Engineer: The target is a cytochrome b5 heme-binding domain-containing protein from flowering plants: MDLTPQQLIQFNGSDPSKPIYVAINGRIYDVTAGKSFYGPGGAYAMFAGKDASRALAKMSKNEEDICPNLDGLSEKEMDVLNDWVKKFEAKYPVVGRVVS

The starting minibinder has 67 residues: QHIDMTGLSPEAVRDVKEFYRTLLEMKRSGKSDQQIAFKPMDLALKSPNEDATKAHAKALKQVLALQ

In silico complex, binder last:
């Protein structure tokens, strides 16, 4: 299933009848099993329905870092992102890709 | 007391207590709030225990509020 960033927002946990998605490195993960973290009021709710690639690389919850842009990241920050991706792949189903 | 564990199994209570201790040790050892804030995500991705996730979030909030 391919989703635009605008379509991805619909899966931010606001509609309890829909799954919760987080995009990382172009892949969309179904994080509904982690809804205590990603659902409304959760510690990582800001990532729900959004691309968290830059935020995870930088270990940041700042809104400006909740985006797919990896420009200017250090080698260490890219290694951090790649480590997060491996962990998400092991835990949550990939359900699609983000498209332009 | 510090963390509401109402309705958690004995296994989940032990998990939350060890989780809280881990975060406190990070805080006391001088880890940044940034590192501490993402430790719950790291631990949840490694652990299959989802029934304590709300208690984990509360534990994180309490540790980050410490001075």
């Amino acid at each position: 299933m391919d989703l635009t960033p605008q379509q991805l927002i619909q899966f931010n946990g606001s509609d309890p009848s829909k799954p919760i998605y987080v995009a990382i490195n172009g892949r969309i993960y179904d994080v509904t099993a982690g809804k205590s973290f990603y659902g409304p009021g959760g510690a990582y709710a800001m990532f729900a329905g959004k691309d968290a690639s830059r935020a995870l690389a930088k270990m940041s919850k700042n809104e400006e870092d909740i985006c797919p842009n990896l420009d200017g990241l250090s080698e260490k920050e890219m290694d951090v992102l790649n480590d997060w991706v491996k962990k998400f792949e092991a835990k949550y189903p990939v359900v699609g890709r983000v498209v332009s | 007391q510090h963390i509401d564990m109402t309705g958690l199994s004995p296994e989940a209570v032990r998990d939350v207590k060890e989780f809280y201790r881990t975060l406190l040790e990070m805080k006391r050892s001088g880890k940044s709030d940034q590192q501490i804030a993402f430790k719950p995500m790291d631990l949840a991705l490694k652990s299959p225990n989802e029934d304590a996730t709300k208690a984990h979030a509360k534990a994180l909030k309490q540790v980050l509020a410490l001075q």

Where do they meet?

Analyst: The complexes are computed models, and the binding outcomes are predictions drawn from them, not measurements. On the binder's second helix, F38, M41 and L45 cover a largely aromatic target surface that includes Y44, F47, L56, W84 and F88. Binder D42 forms a salt bridge with target K87, while T53, on the third helix, rests against target S36 and F37.

Engineer: With that binder as the template, what does M41G/D42E/L45F do?

Analyst: It ranks far worse, with no reliable pose. Glycine removes the methionine side chain that contacts target Y44, F47, W84 and F88. That is a plausible cause, but the longer acid at 42 and bulkier ring at 45 may contribute.

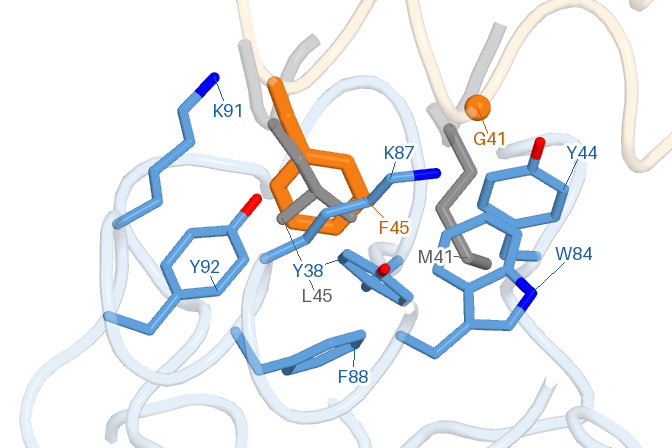
Binder L45F and M41G, with old side chains gray and new ones orange, near target Y44, W84 and F88 in blue. These views use one predicted model apiece and draw its polar contacts as dashes; the text goes by what most predictions agree on, which may be fewer bonds.

Engineer: What about A37E/M41Y/L60Y?

Analyst: A large predicted loss, and the binder's placement is uncertain. A rigid tyrosine may not fit where flexible M41 does. The other mutations add charge and bulk near target Y44, so the blame cannot be divided.

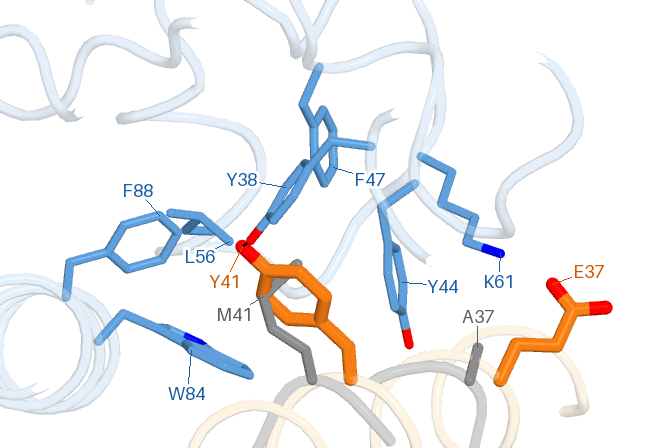
Binder M41Y and A37E with target Y44, F47, K61 and W84.

Engineer: And F38P/E50K?

Analyst: The modelled interface deteriorates sharply, leaving no dependable pose. Proline removes the ring lying against target F47, L56 and W84 and may distort the helix. E50K also reverses a charge that pairs with target K91.

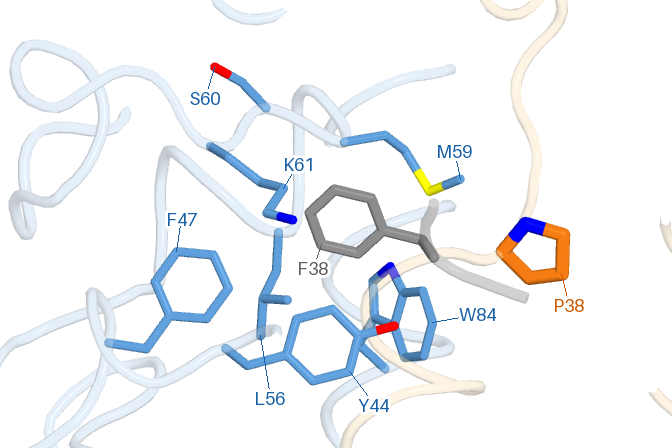
Binder F38P, overlaid on the template's pose, with target F47, L56 and W84.

Engineer: How does F38Y/A57K fare?

Analyst: It ranks worse. Position 38 gains a hydroxyl, and 57, which has no steady target contact, gains a long, charged side chain. Without a trustworthy pose, the contacts cannot say which matters.

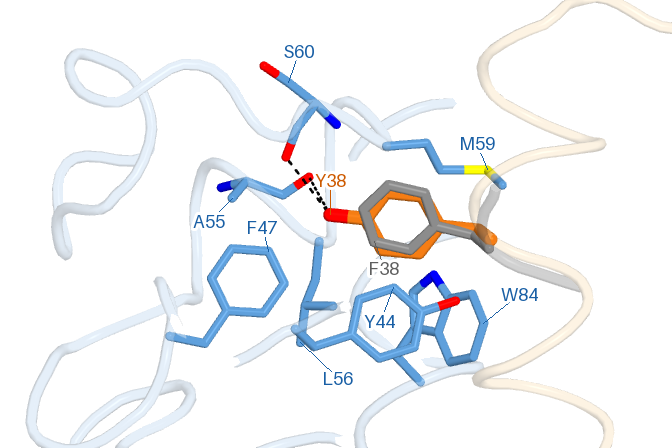
Binder F38Y with target F47, A55, S60 and W84.

Engineer: What happens with A44L/L45F/A57S?

Analyst: This candidate is a predicted loss, also without a settled pose. In the template, A44 lies against target F37, and L45 sits among target W84, F88 and Y92. Enlarging both may crowd the site, though the serine's effect is unresolved.

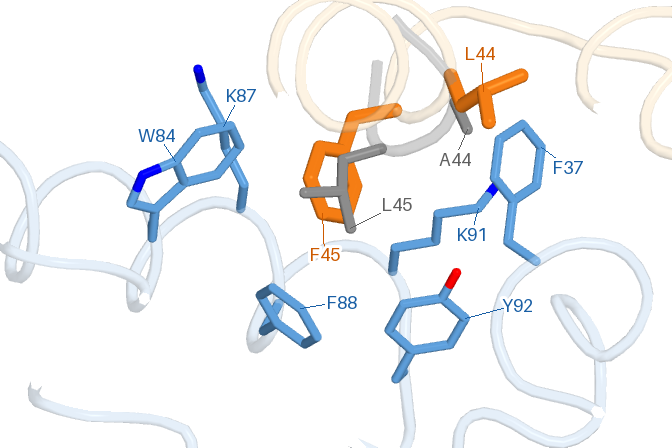
Binder L45F and A44L with target F37, W84, F88 and Y92.

Engineer: And F38L/S47T?

Analyst: It ranks far worse and cannot be placed reliably. Leucine may cover too little of the surface under binder F38. Threonine adds a branch in the loop where the binder's backbone hydrogen-bonds to target K91.

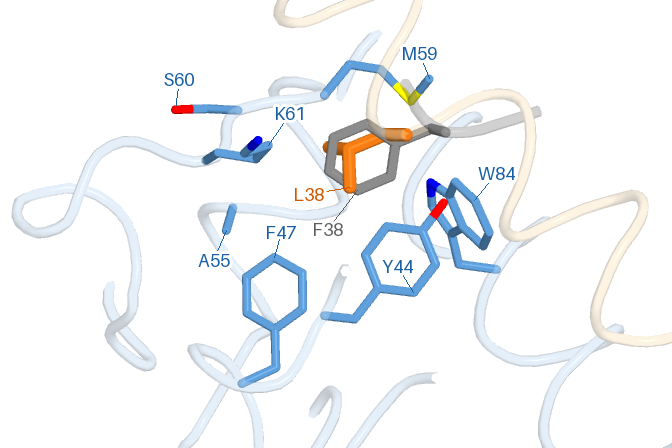
Binder F38L with target F47, M59 and W84.

Engineer: What does Q34A/A37L/K61S give?

Analyst: The modelled interface improves, and this becomes the template. Binder L37 keeps its backbone hydrogen bond to target Y44 and adds packing against target A43, Y44 and K61. On the third helix, A57 now meets target S36, and L60 meets target F37 and A43. This broader coverage may outweigh the losses, which include binder Q34's hydrogen bond to the target K58 backbone. No single mutation can take the credit.

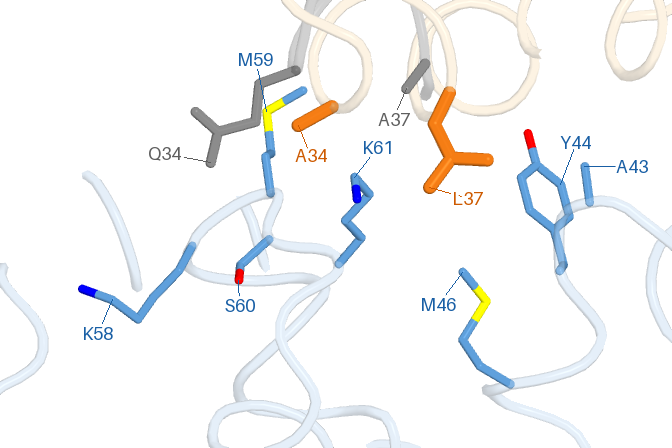
Binder A37L and Q34A with target A43, Y44, K58 and K61.

Engineer: From there, what about A34W/E50Y/T53W?

Analyst: The predicted loss is large. Binder A34 and E50 only graze the target, while T53 rests on target F37. Large aromatics may not fit these edges, but there is no credible pose to confirm it.

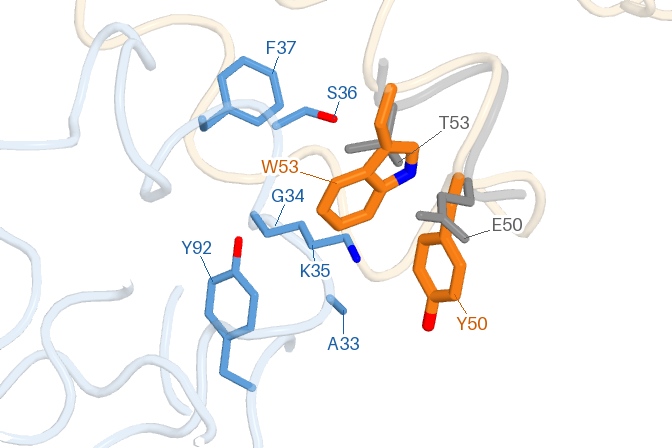
Binder T53W and E50Y with target K35, S36 and F37.

Engineer: And K54E alone?

Analyst: It ranks far better and is carried forward. The lysine only brushes target S36, whereas glutamate settles against it. Binder D42 regains contact with target W84, and binder A44 regains its backbone hydrogen bond to target K91. Negative charge may suit this lysine-rich site, although E54 makes no salt bridge.

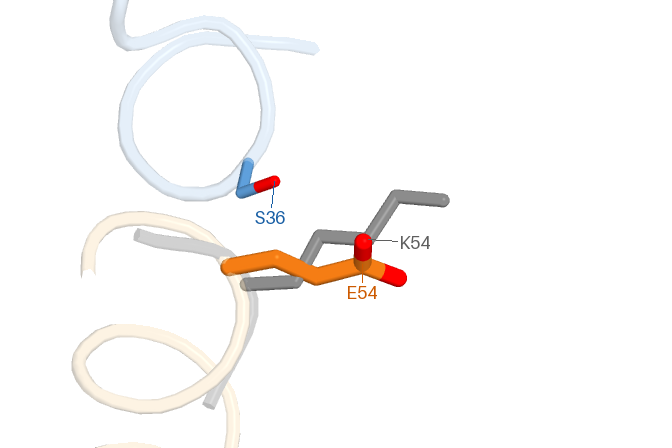
Binder K54E beside target S36.

Engineer: How about Q35E/P40G?

Analyst: A predicted gain, so the template takes both mutations. Position 35 still has no steady contact and 40 still skims target Y44, though binder L37 recovers the packing on target K61 that it loses with K54E. Removing proline may relax the helix, but the contacts explain little.

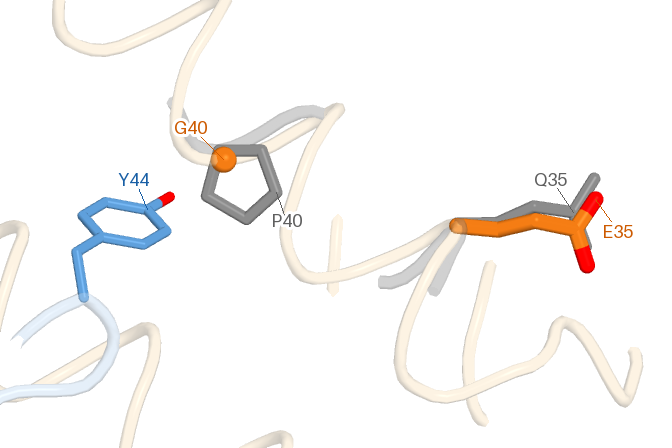
Binder P40G and Q35E with target Y44.

Engineer: What does E54Q do?

Analyst: The ranking is essentially unchanged, so E54 stays. Glutamine lies against target S36 just as glutamate does. This suggests that K54E helps more by removing lysine than by supplying an acid.

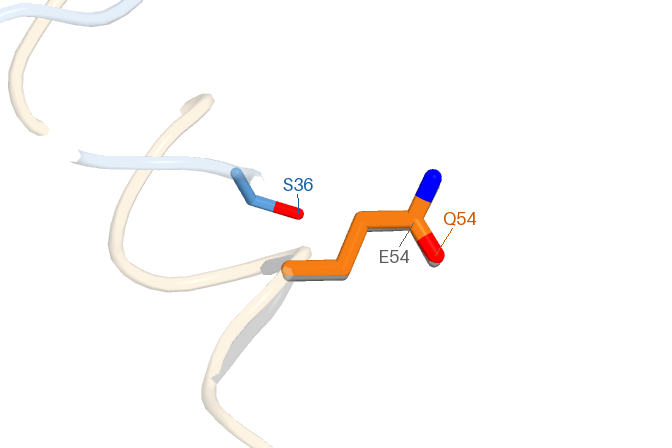
Binder E54Q beside target S36.

Engineer: And F38I/L45Y?

Analyst: The modelled interface deteriorates greatly. Binder I38 keeps only target M59, losing F47, L56, S60 and W84. Binder Y45 touches target K87 and K91 but loses W84, F88 and Y92. Both positions give up their aromatic partners, which probably explains the drop.

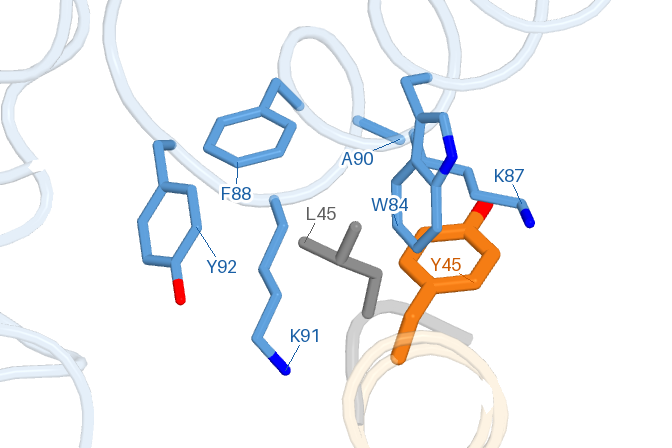
Binder L45Y with target W84, K87, F88, K91 and Y92.

Engineer: What about F38I/S47Y?

Analyst: This candidate ranks worse. Isoleucine reaches only target M59 and W84, while binder Y47 preserves the backbone hydrogen bond to target K91. The shorter reach at 38 is the likelier cause, though it is not isolated.

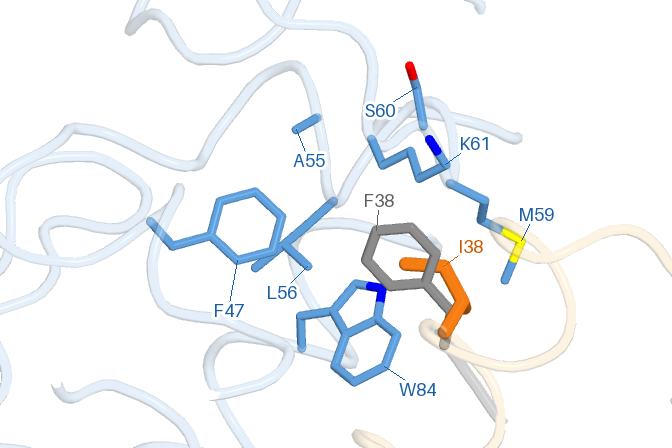
Binder F38I with target F47, L56, M59 and W84.

Engineer: How does K46D/S47A/A57V fare?

Analyst: It brings a large predicted loss, even though D46 turns a like-charge approach to target K87 into a salt bridge. Binder A47 keeps its backbone bond, and V57 still touches target S36 and F37. However, binder E54 loses target S36, and binder L60 loses target F37. Valine may wedge the third helix away, but the other mutations cannot be cleared.

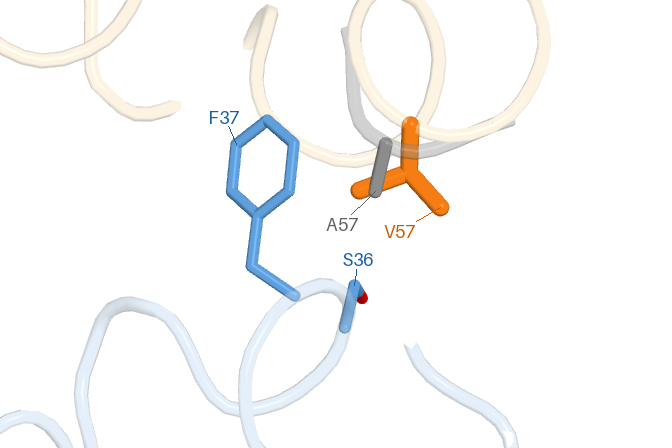
Binder A57V with target S36 and F37.

Engineer: And D33E/E54Q?

Analyst: It ranks about level, and the template stands. The longer E33 reaches target K61 to form a salt bridge, and Q54 stays against target S36. Perhaps the new ion pair only repays the cost of displacing water.

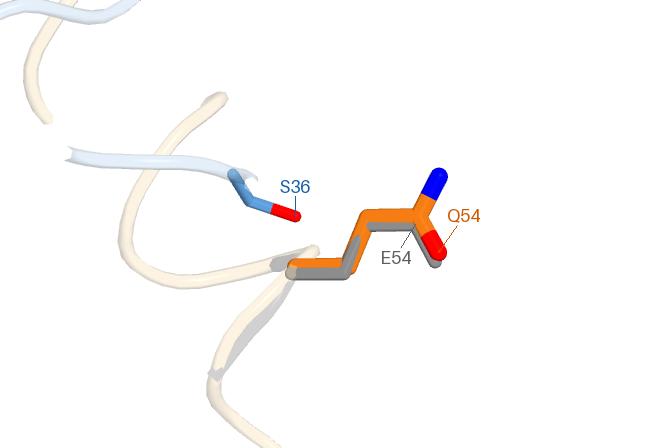
Binder E54Q with target S36.

Engineer: What does F38Y do by itself?

Analyst: There is no clear predicted change, so F38 remains. Tyrosine hydrogen-bonds to the backbone of target A55 and S60 and keeps most of the packing, but loses target F47. That casts suspicion on A57K in the earlier pairing, although the template differs.

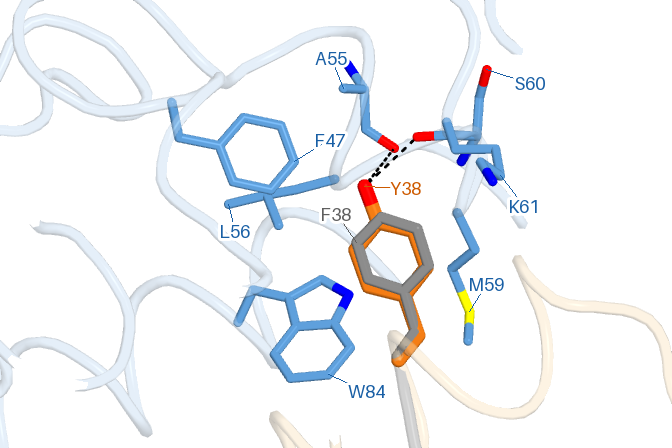
Binder F38Y with target F47, A55, L56 and S60.

Engineer: And A34S?

Analyst: The modelled interface holds about steady, and A34 is retained. Alanine grazes target M59 and K61, whereas serine hydrogen-bonds to the M59 backbone, apparently for little net benefit.

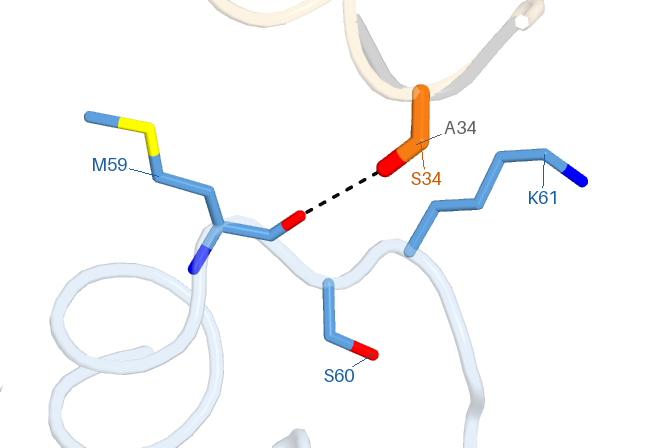
Binder A34S with target M59, S60 and K61.

Engineer: Which design is best overall?

Analyst: The template carrying Q34A/Q35E/A37L/P40G/K54E/K61S, which ranks far better than the start and has a confidently predicted interface: QHIDMTGLSPEAVRDVKEFYRTLLEMKRSGKSDAEILFKGMDLALKSPNEDATEAHAKALSQVLALQ

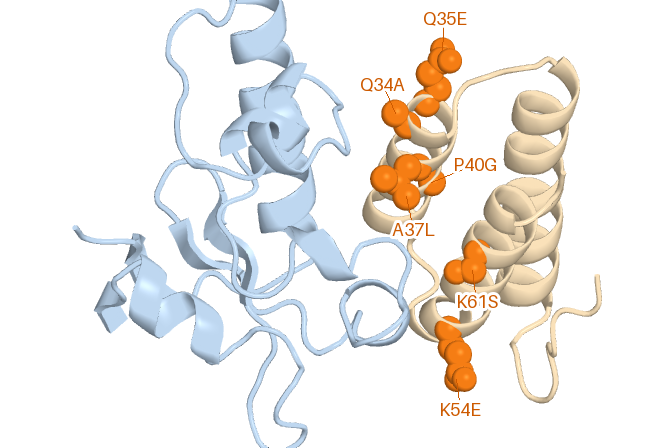
The final complex, with the target pale blue, the binder pale orange and side chains that differ from the start as orange spheres.

Engineer: So what does this target want from a binder?

Analyst: The predictions favor a hydrophobic face on the binder's second helix: leucine at 37, phenylalanine or tyrosine at 38, methionine at 41 and leucine at 45. Together these cover target Y44, F47, L56, W84 and F88. Beside them, binder D42 pairs with target K87, and the binder backbone at 44 and 47 hydrogen-bonds to target K91.

They also favor a third helix lying close to target S36 and F37, through binder T53, H56, a small A57 and L60, with glutamate or glutamine rather than lysine at 54. Extra polar bonds from binder 33 or 34 add little. Avoid nonaromatic residues at 38, glycine or tyrosine at 41, aromatics at 45 and added bulk at 44, 53 or 57, bearing in mind that these warnings all come from combined mutations.